Designing a minibinder against UPF0311 protein DK419_21625

The target is the UPF0311 protein DK419_21625, and the sequence used may be one domain of it. The site is an assembly of strands and loops, with a short piece of helix at one side.

Target sequence: MDAPLPLRTEFLFRMSLTVGAPQAVGPSRGTDLRVVPVTGGTVSGPRLTAEVLPGPAGDWLRVEPDGTTHLDVRLTLRASGGALVYCHYTGLRAGPPEVLARLGRGEAVAPEDYYFRTALHFETGAPDLAWLTRILAVGVGQRLPQGPVYDVYGVM

Starting minibinder, 63 residues: NRRSRALRELRDRMNEQEKLDVFEVLSEAYQEAKKRASGEEAERLDELYAEFIFDLGLGDFLV

Structure prediction before any mutation:
């Protein structure tokens, strides 16, 4: 049996979000739904420099009873040259119950102590950024009091 | 310390809506201050913000 094809990644950028107060919709379909406005943020890295537009942008966050969290985020970036890039990502945050409880209390938790990963795709009409529309990306997330931070890698 | 105890006493007296209102104001003030900060000042604001979130019991409102 032949070896599996290699999976290669390339670091694209770090994205830091600012968020507003959650809109607690509450329990539905077995999860606790919170709609979290994304109010801004920055993108900085070798492949893209941009600002996160304040709206419309949001995270439709669903929290399982054990603290496992599903993210569903839509936002728009303004690249430094002015072009707009739409970003949609989903994600999963999971870990041992005691670690998730520490996060819920707002304690500092090392990112290697929990699992926070996202899957991203992009859309844009800007020719010099069209390469973004031809790849999938994955993010390594940190849940910080300041707002979430993602190191975003293209799957090449 | 005295500040942390006072904040926890306030935490224990707030209902959920009051905590949400405080979180909204605190996070907006922090985000605005952070725009003008760099280096050591930015780190200090991050630490202070994180301490208030913890002491006031606002961690559940984080994303």
């Amino acid at each position: 049996m032949d070896a599996p094809l290699p999976l290669r990644t390339e670091f694209l950028f770090r994205m830091s979000l600012t968020v507003g107060a959650p809109q607690a919709v509450g329990p539905s379909r077995g999860t606790d739904l919170r709609v979290v406005p994304v109010t801004g943020g920055t993108v900085s890295g070798p492949r893209l420099t941009a600002e996160v537009l304040p709206g419309p942008a949001g995270d439709w966050l669903r929290v399982e009873p054990d603290g496992t969290t599903h993210l569903d985020v839509r936002l728009t970036l303004r690249a430094s040259g002015g072009a707009l890039v739409y970003c949609h990502y989903t994600g999963l945050r999971a870990g041992p119950p005691e670690v998730l409880a520490r996060l819920g209390r707002g304690e500092a938790v090392a990112p290697e102590d929990y699992y926070f990963r996202t899957a991203l795709h992009f859309e844009t009409g800007a020719p010099d950024l069209a390469w973004l529309t031809r790849i999938l990306a994955v993010g390594v997330g940190q849940r910080l009091p300041q707002g979430p931070v993602y190191d975003v890698y293209g799957v090449m | 310390n005295r500040r942390s105890r006072a904040l926890r006493e306030l935490r224990d007296r707030m209902n959920e809506q009051e905590k949400l209102d405080v979180f909204e104001v605190l996070s907006e003030a922090y985000q605005e201050a952070k725009k003008r900060a760099s280096g050591e000042e930015a780190e200090r604001l991050d630490e202070l913000y994180a301490e208030f979130i913890f002491d006031l019991g606002l961690g559940d409102f984080l994303v």

All structures and binding effects here are predicted by computer, with no experimental measurement behind them.

In the starting model, the binder's second helix lies along target residues T18 to P22, and its third helix touches the target's E107, P145 and Q146. The binder's tail, G59 to V63, makes hydrogen bonds with the target's R34, G104 and R143. Each mutant is compared with the parent, meaning the best design up to that point, and mutations always refer to the binder.

F23->V underperforms the starting design in silico. The phenylalanine, in the second helix, rests against the target's A21 and P22, whereas the valine mutant cannot be placed reliably on the target. Valine is shorter and less suited to a helix, and may fail to reach this nonpolar patch.

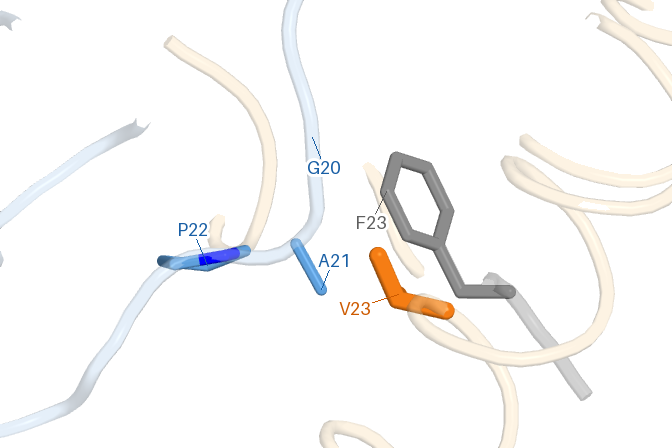
F23->V beside target G20, A21 and P22, with the old side chain in gray, the new one in orange and target residues in blue. Dashes in these pictures mark polar contacts in a single prediction; a bond that most other predictions lack is treated as absent in the text.

S27->M is predicted to be advantageous. Serine, one helical turn beyond F23, has no consistent contact, but methionine reaches the target's G20 and A21. A long nonpolar side chain probably suits the surface these small residues leave exposed, even though binder Q31 and D46 give up packing against target T18 and Q146. This mutant becomes the parent.

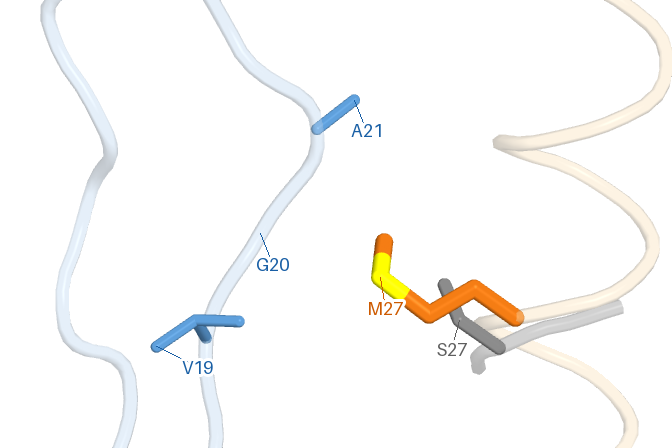
S27->M with target V19, G20 and A21.

With L62->P, the design underperforms in silico. Like leucine, proline at this tail position touches target P145 and bonds through its backbone to R143. Elsewhere, the third helix gains contacts, while binder F23, M27 and Q31 each lose one along target V19 to P22. The rigid ring may shift how the whole binder sits.

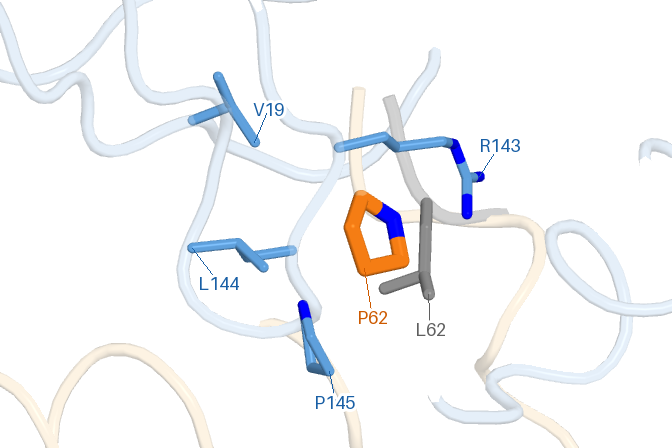
L62->P with target V19, R143, L144 and P145.

V63->M outperforms the parent in silico. At the binder's C-terminus, valine packs against target V19 and V36. Methionine keeps both and also reaches the target's D59 and P148, while its backbone hydrogen bond moves from target R143 to R93. The longer, flexible side chain seems to fit this largely nonpolar pocket better, and it is carried forward.

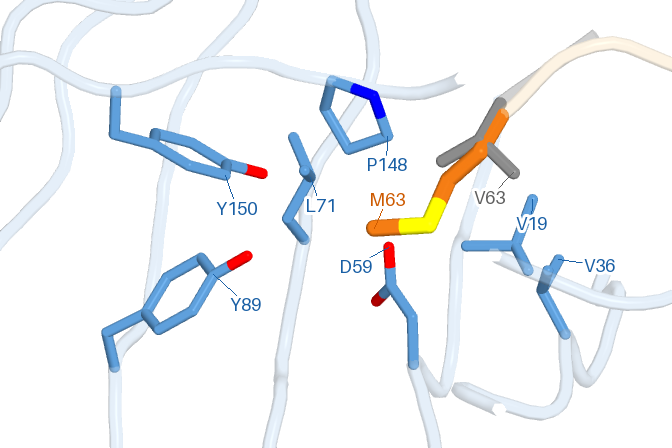
V63->M among target V19, V36, D59, P148 and their neighbors.

F54->Y is predicted to be tolerated, ranking about level with the parent. In the third helix, phenylalanine lies against target R105, G106 and E107, and tyrosine keeps the first and last of these. Its hydroxyl finds no hydrogen bond partner on the target, which may be why it adds nothing. The parent keeps F54.

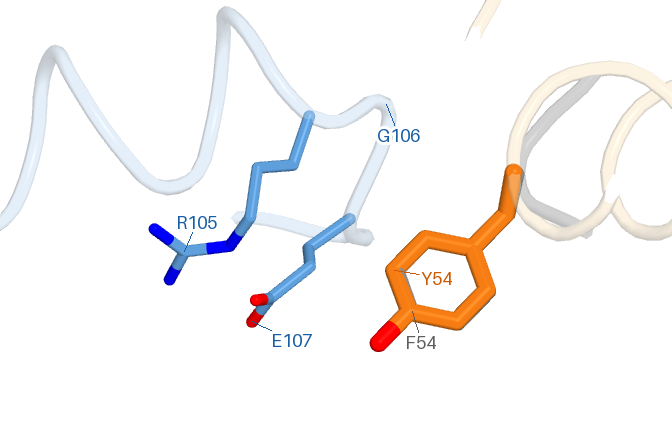
F54->Y against target R105, G106 and E107.

For M27->Q, the prediction is severe damage. Glutamine makes a hydrogen bond to the backbone of target V19 but loses methionine's packing on G20 and A21. Since the side chains are similar in length, nonpolar coverage appears to matter more here than an extra polar bond.

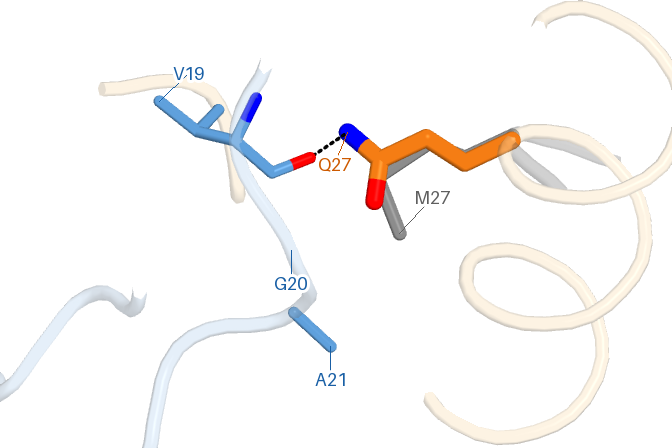
M27->Q with target V19, G20 and A21.

G59->H underperforms by a wide margin in silico. Histidine preserves the tail's backbone bond to target R143 and adds contact with G106. However, binder D60 loses its backbone bond to target G104, and binder F23 and F54 lose target A21 and E107, respectively. Glycine may allow a turn or a close approach that a bulky side chain disturbs.

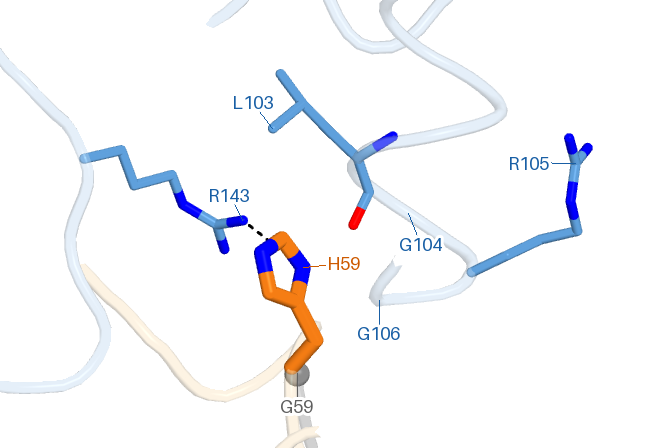
G59->H near target G104, R105, G106 and R143.

The double mutant Y49->S/L62->Y is predicted to be highly damaging. In the parent, Y49 of the third helix covers target P145 and Q146, and L62 also rests on P145. The mutant has no dependable bound arrangement. Shrinking one side chain and enlarging the other could spoil their shared grip, but the two effects cannot be separated.

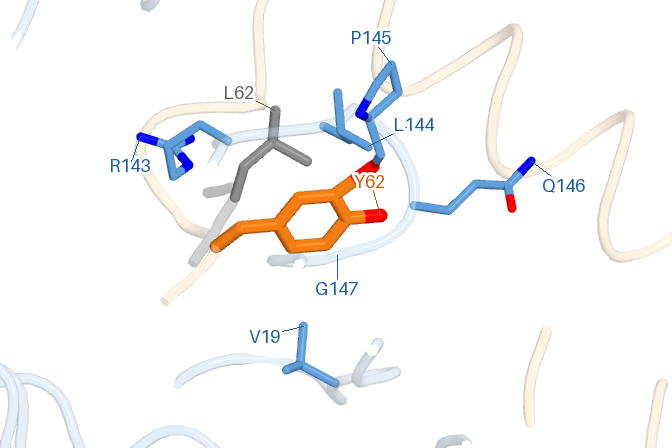
L62->Y near target V19 and residues R143 to G147.

In silico, M63->I falls far short of the parent. Isoleucine touches the same target residues as methionine, V19, V36, D59 and P148, but its backbone bond returns from R93 to R143, as with valine. Both isoleucine and valine branch close to the backbone, so an unbranched chain may seat the terminus better. The contacts alone hardly explain so large a loss.

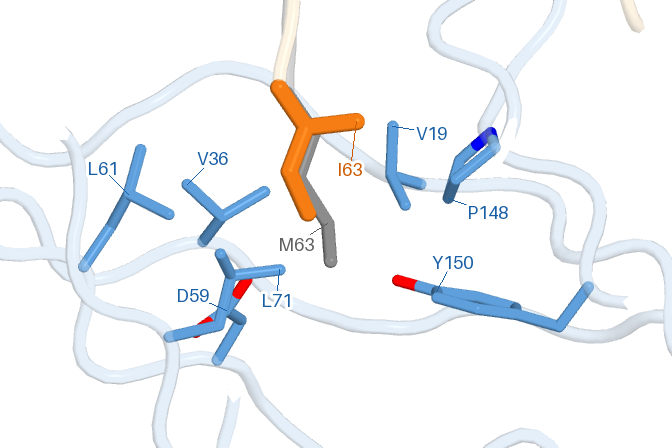
M63->I among target V19, V36, D59, P148 and their neighbors.

L62->E is predicted to be very damaging. Glutamate retains leucine's contacts with target R143 and P145 and adds a salt bridge to R143. Binder D46 gains a backbone bond to target Q146, while binder F23 loses target A21. The salt bridge perhaps fails to repay the cost of removing water from a charge where leucine used to pack.

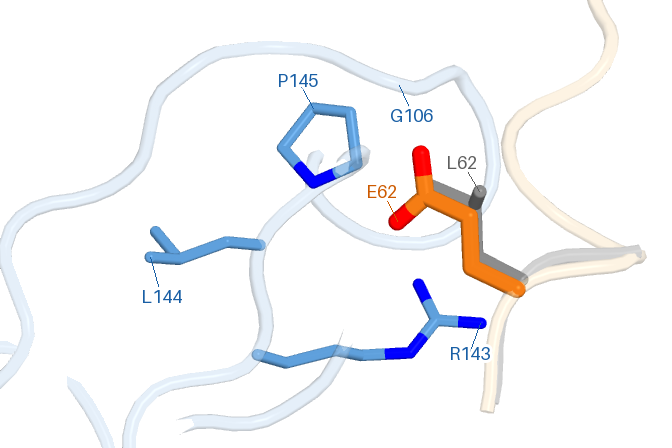
L62->E with target G106, R143, L144 and P145.

L20->I/L62->D also underperforms heavily in silico. In the second helix, residue 20 shifts from target P22 to A21. Aspartate at 62 keeps the backbone bond to target R143, but packs on R143 and G147 instead of P145. Despite some new contacts elsewhere, binder F23 leaves target P22 and binder M27 loses both its partners. This fits a dislike of negative charge at 62, although either mutation could be responsible.

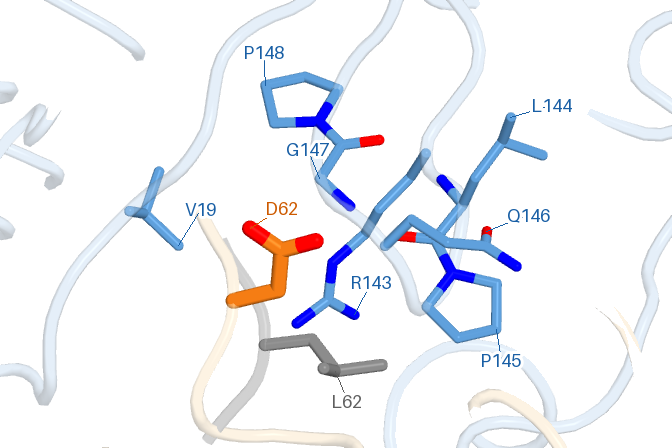
L62->D near target V19 and residues R143 to P148.

F23->Y/F54->L outperforms the parent in silico. Tyrosine keeps an aromatic ring on target P22 but no longer touches A21, which binder M27 also leaves. Leucine keeps only target E107 of phenylalanine's three partners. These losses do not explain the gain, and neither mutation is tested alone, so the credit belongs to the pair. Both pass into the new parent.

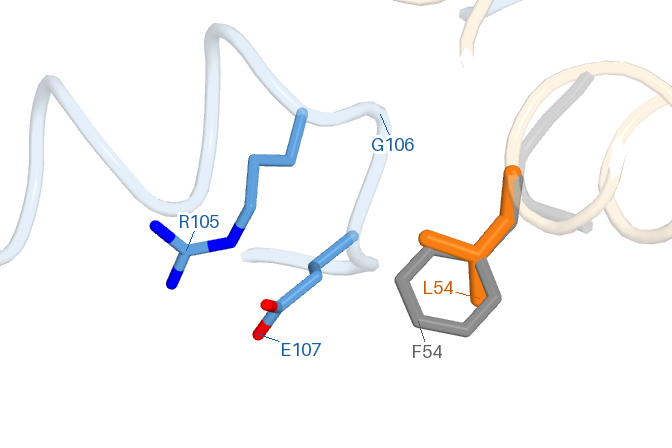
F54->L against target R105, G106 and E107.

The prediction for E24->D/D60->W is that it is damaging. Residue 24, in the second helix, still touches target A21. In the tail, tryptophan keeps the backbone bonds to target R34 and G104 and packs on G104 and R105, but cannot form aspartate's salt bridge with R34. The lost charge, the added bulk or aspartate's weaker helix preference at 24 could each contribute.

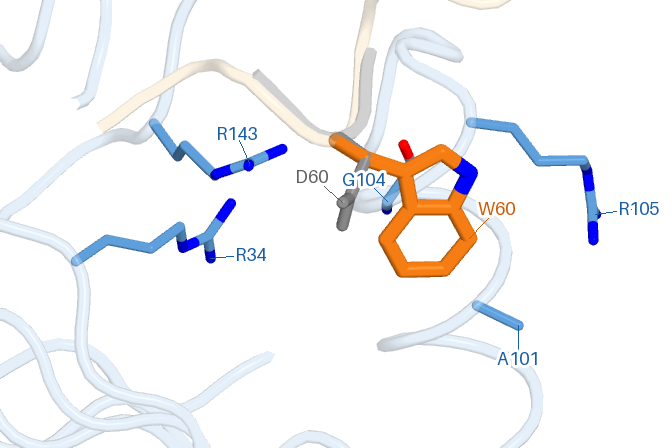
D60->W near target R34, G104, R105 and R143.

G59->Y is predicted to do major damage. Glycine's backbone bonds to target R143 in the parent, whereas the tyrosine mutant yields no trustworthy complex. Together with histidine, this suggests that the start of the tail cannot accommodate a ring.

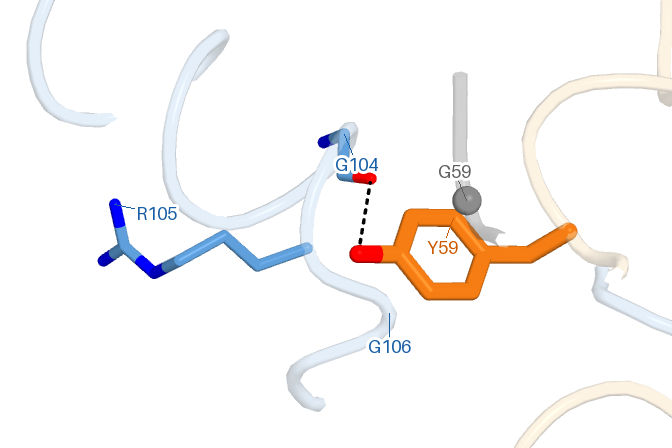
G59->Y beside target G104, R105 and G106.

L20->R underperforms the parent greatly in silico. Leucine packs on target P22, while arginine instead makes a hydrogen bond to that residue's backbone. Binder Y23 also comes off P22, and binder Q31 loses its bond to target V19. As at position 27, a polar bond seems a poor exchange for nonpolar packing.

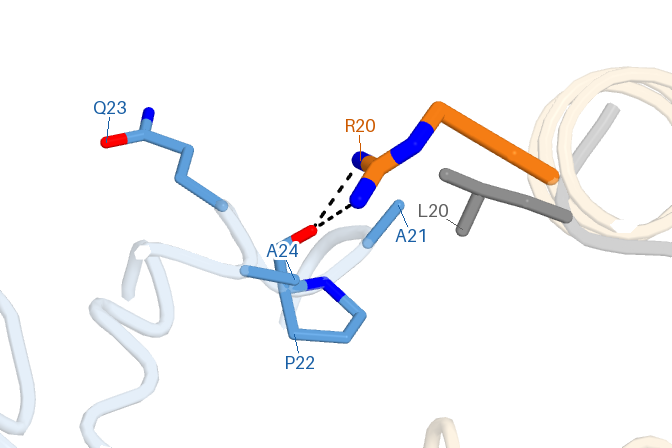
L20->R with target A21, P22, Q23 and A24.

L54->T is predicted to be damaging. Threonine gives up leucine's packing on target E107 for a hydrogen bond to the backbone of G106, and binder M27 regains target A21. Phenylalanine, tyrosine and leucine all reach E107, so threonine may be too short, as well as less comfortable in a helix.

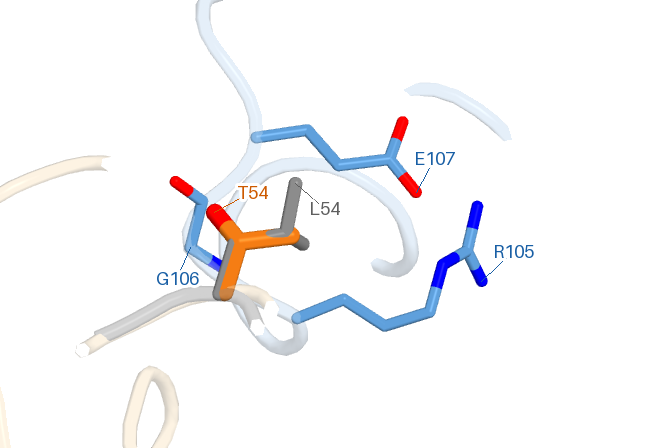
L54->T against target R105, G106 and E107.

With Y30->R/L54->M, the design underperforms drastically in silico. The parent's Y30, in the second helix, packs on target Q146, and its L54 on target E107. The mutant's position on the target is too uncertain to assign contacts. Replacing a ring with a charge is the larger chemical change, but neither mutation can be singled out.

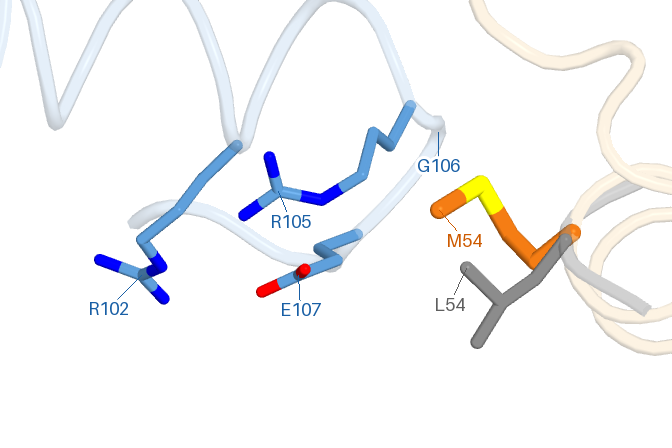
L54->M, overlaid on the parent's pose, near target R102, R105, G106 and E107.

D60->E is predicted to be tolerated, with essentially no change in rank. Glutamate keeps the backbone bonds to target R34 and G104 but loses the salt bridge with R34. That bridge therefore seems dispensable, and its loss alone is unlikely to explain the tryptophan double mutant. The parent keeps D60.

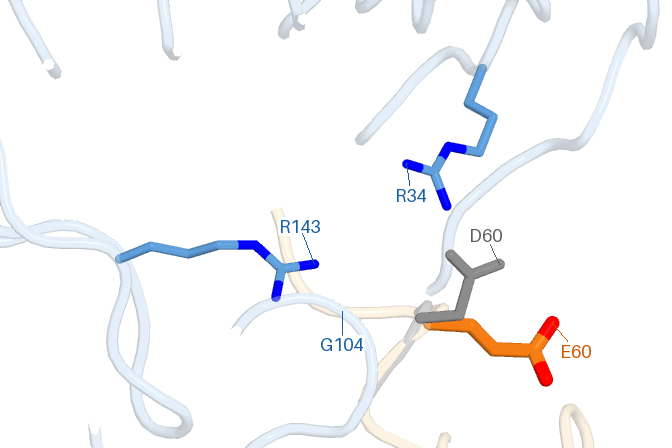
D60->E with target R34, G104 and R143.

The best design overall carries F23->Y/S27->M/F54->L/V63->M. It far outperforms the starting design in silico, and its interface is modelled with confidence.

Final sequence: NRRSRALRELRDRMNEQEKLDVYEVLMEAYQEAKKRASGEEAERLDELYAEFILDLGLGDFLM

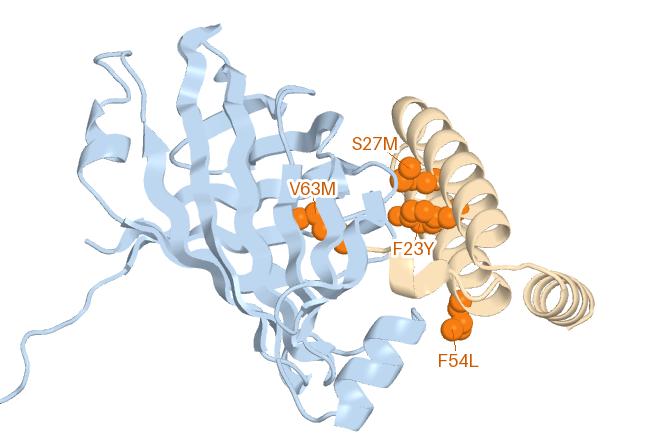
The final complex, with the target in pale blue, the binder in pale orange and side chains that differ from the start as orange spheres.

The predictions favor a binder that covers the target's G20 to P22 with sizeable, mostly nonpolar side chains: leucine at binder position 20, an aromatic ring at 23 and methionine at 27. Binder Q31 adds a hydrogen bond to the backbone of target V19. At 54, they favor a side chain that packs on target E107, with leucine best supported in combination with Y23. Binder Y30 and Y49 cover the target's P145 and Q146 loop and are worth keeping, though each is changed only in a double mutant.

In the tail, the predictions favor glycine at 59, aspartate or glutamate at 60, leucine at 62 and methionine at 63, which reaches into the pocket by target V19, V36 and P148. They argue against rings at 59, proline or negative charge at 62, and valine or isoleucine at 63. Above all, they disfavor replacing a well-packed nonpolar side chain with a polar one, even when it brings a new hydrogen bond or salt bridge.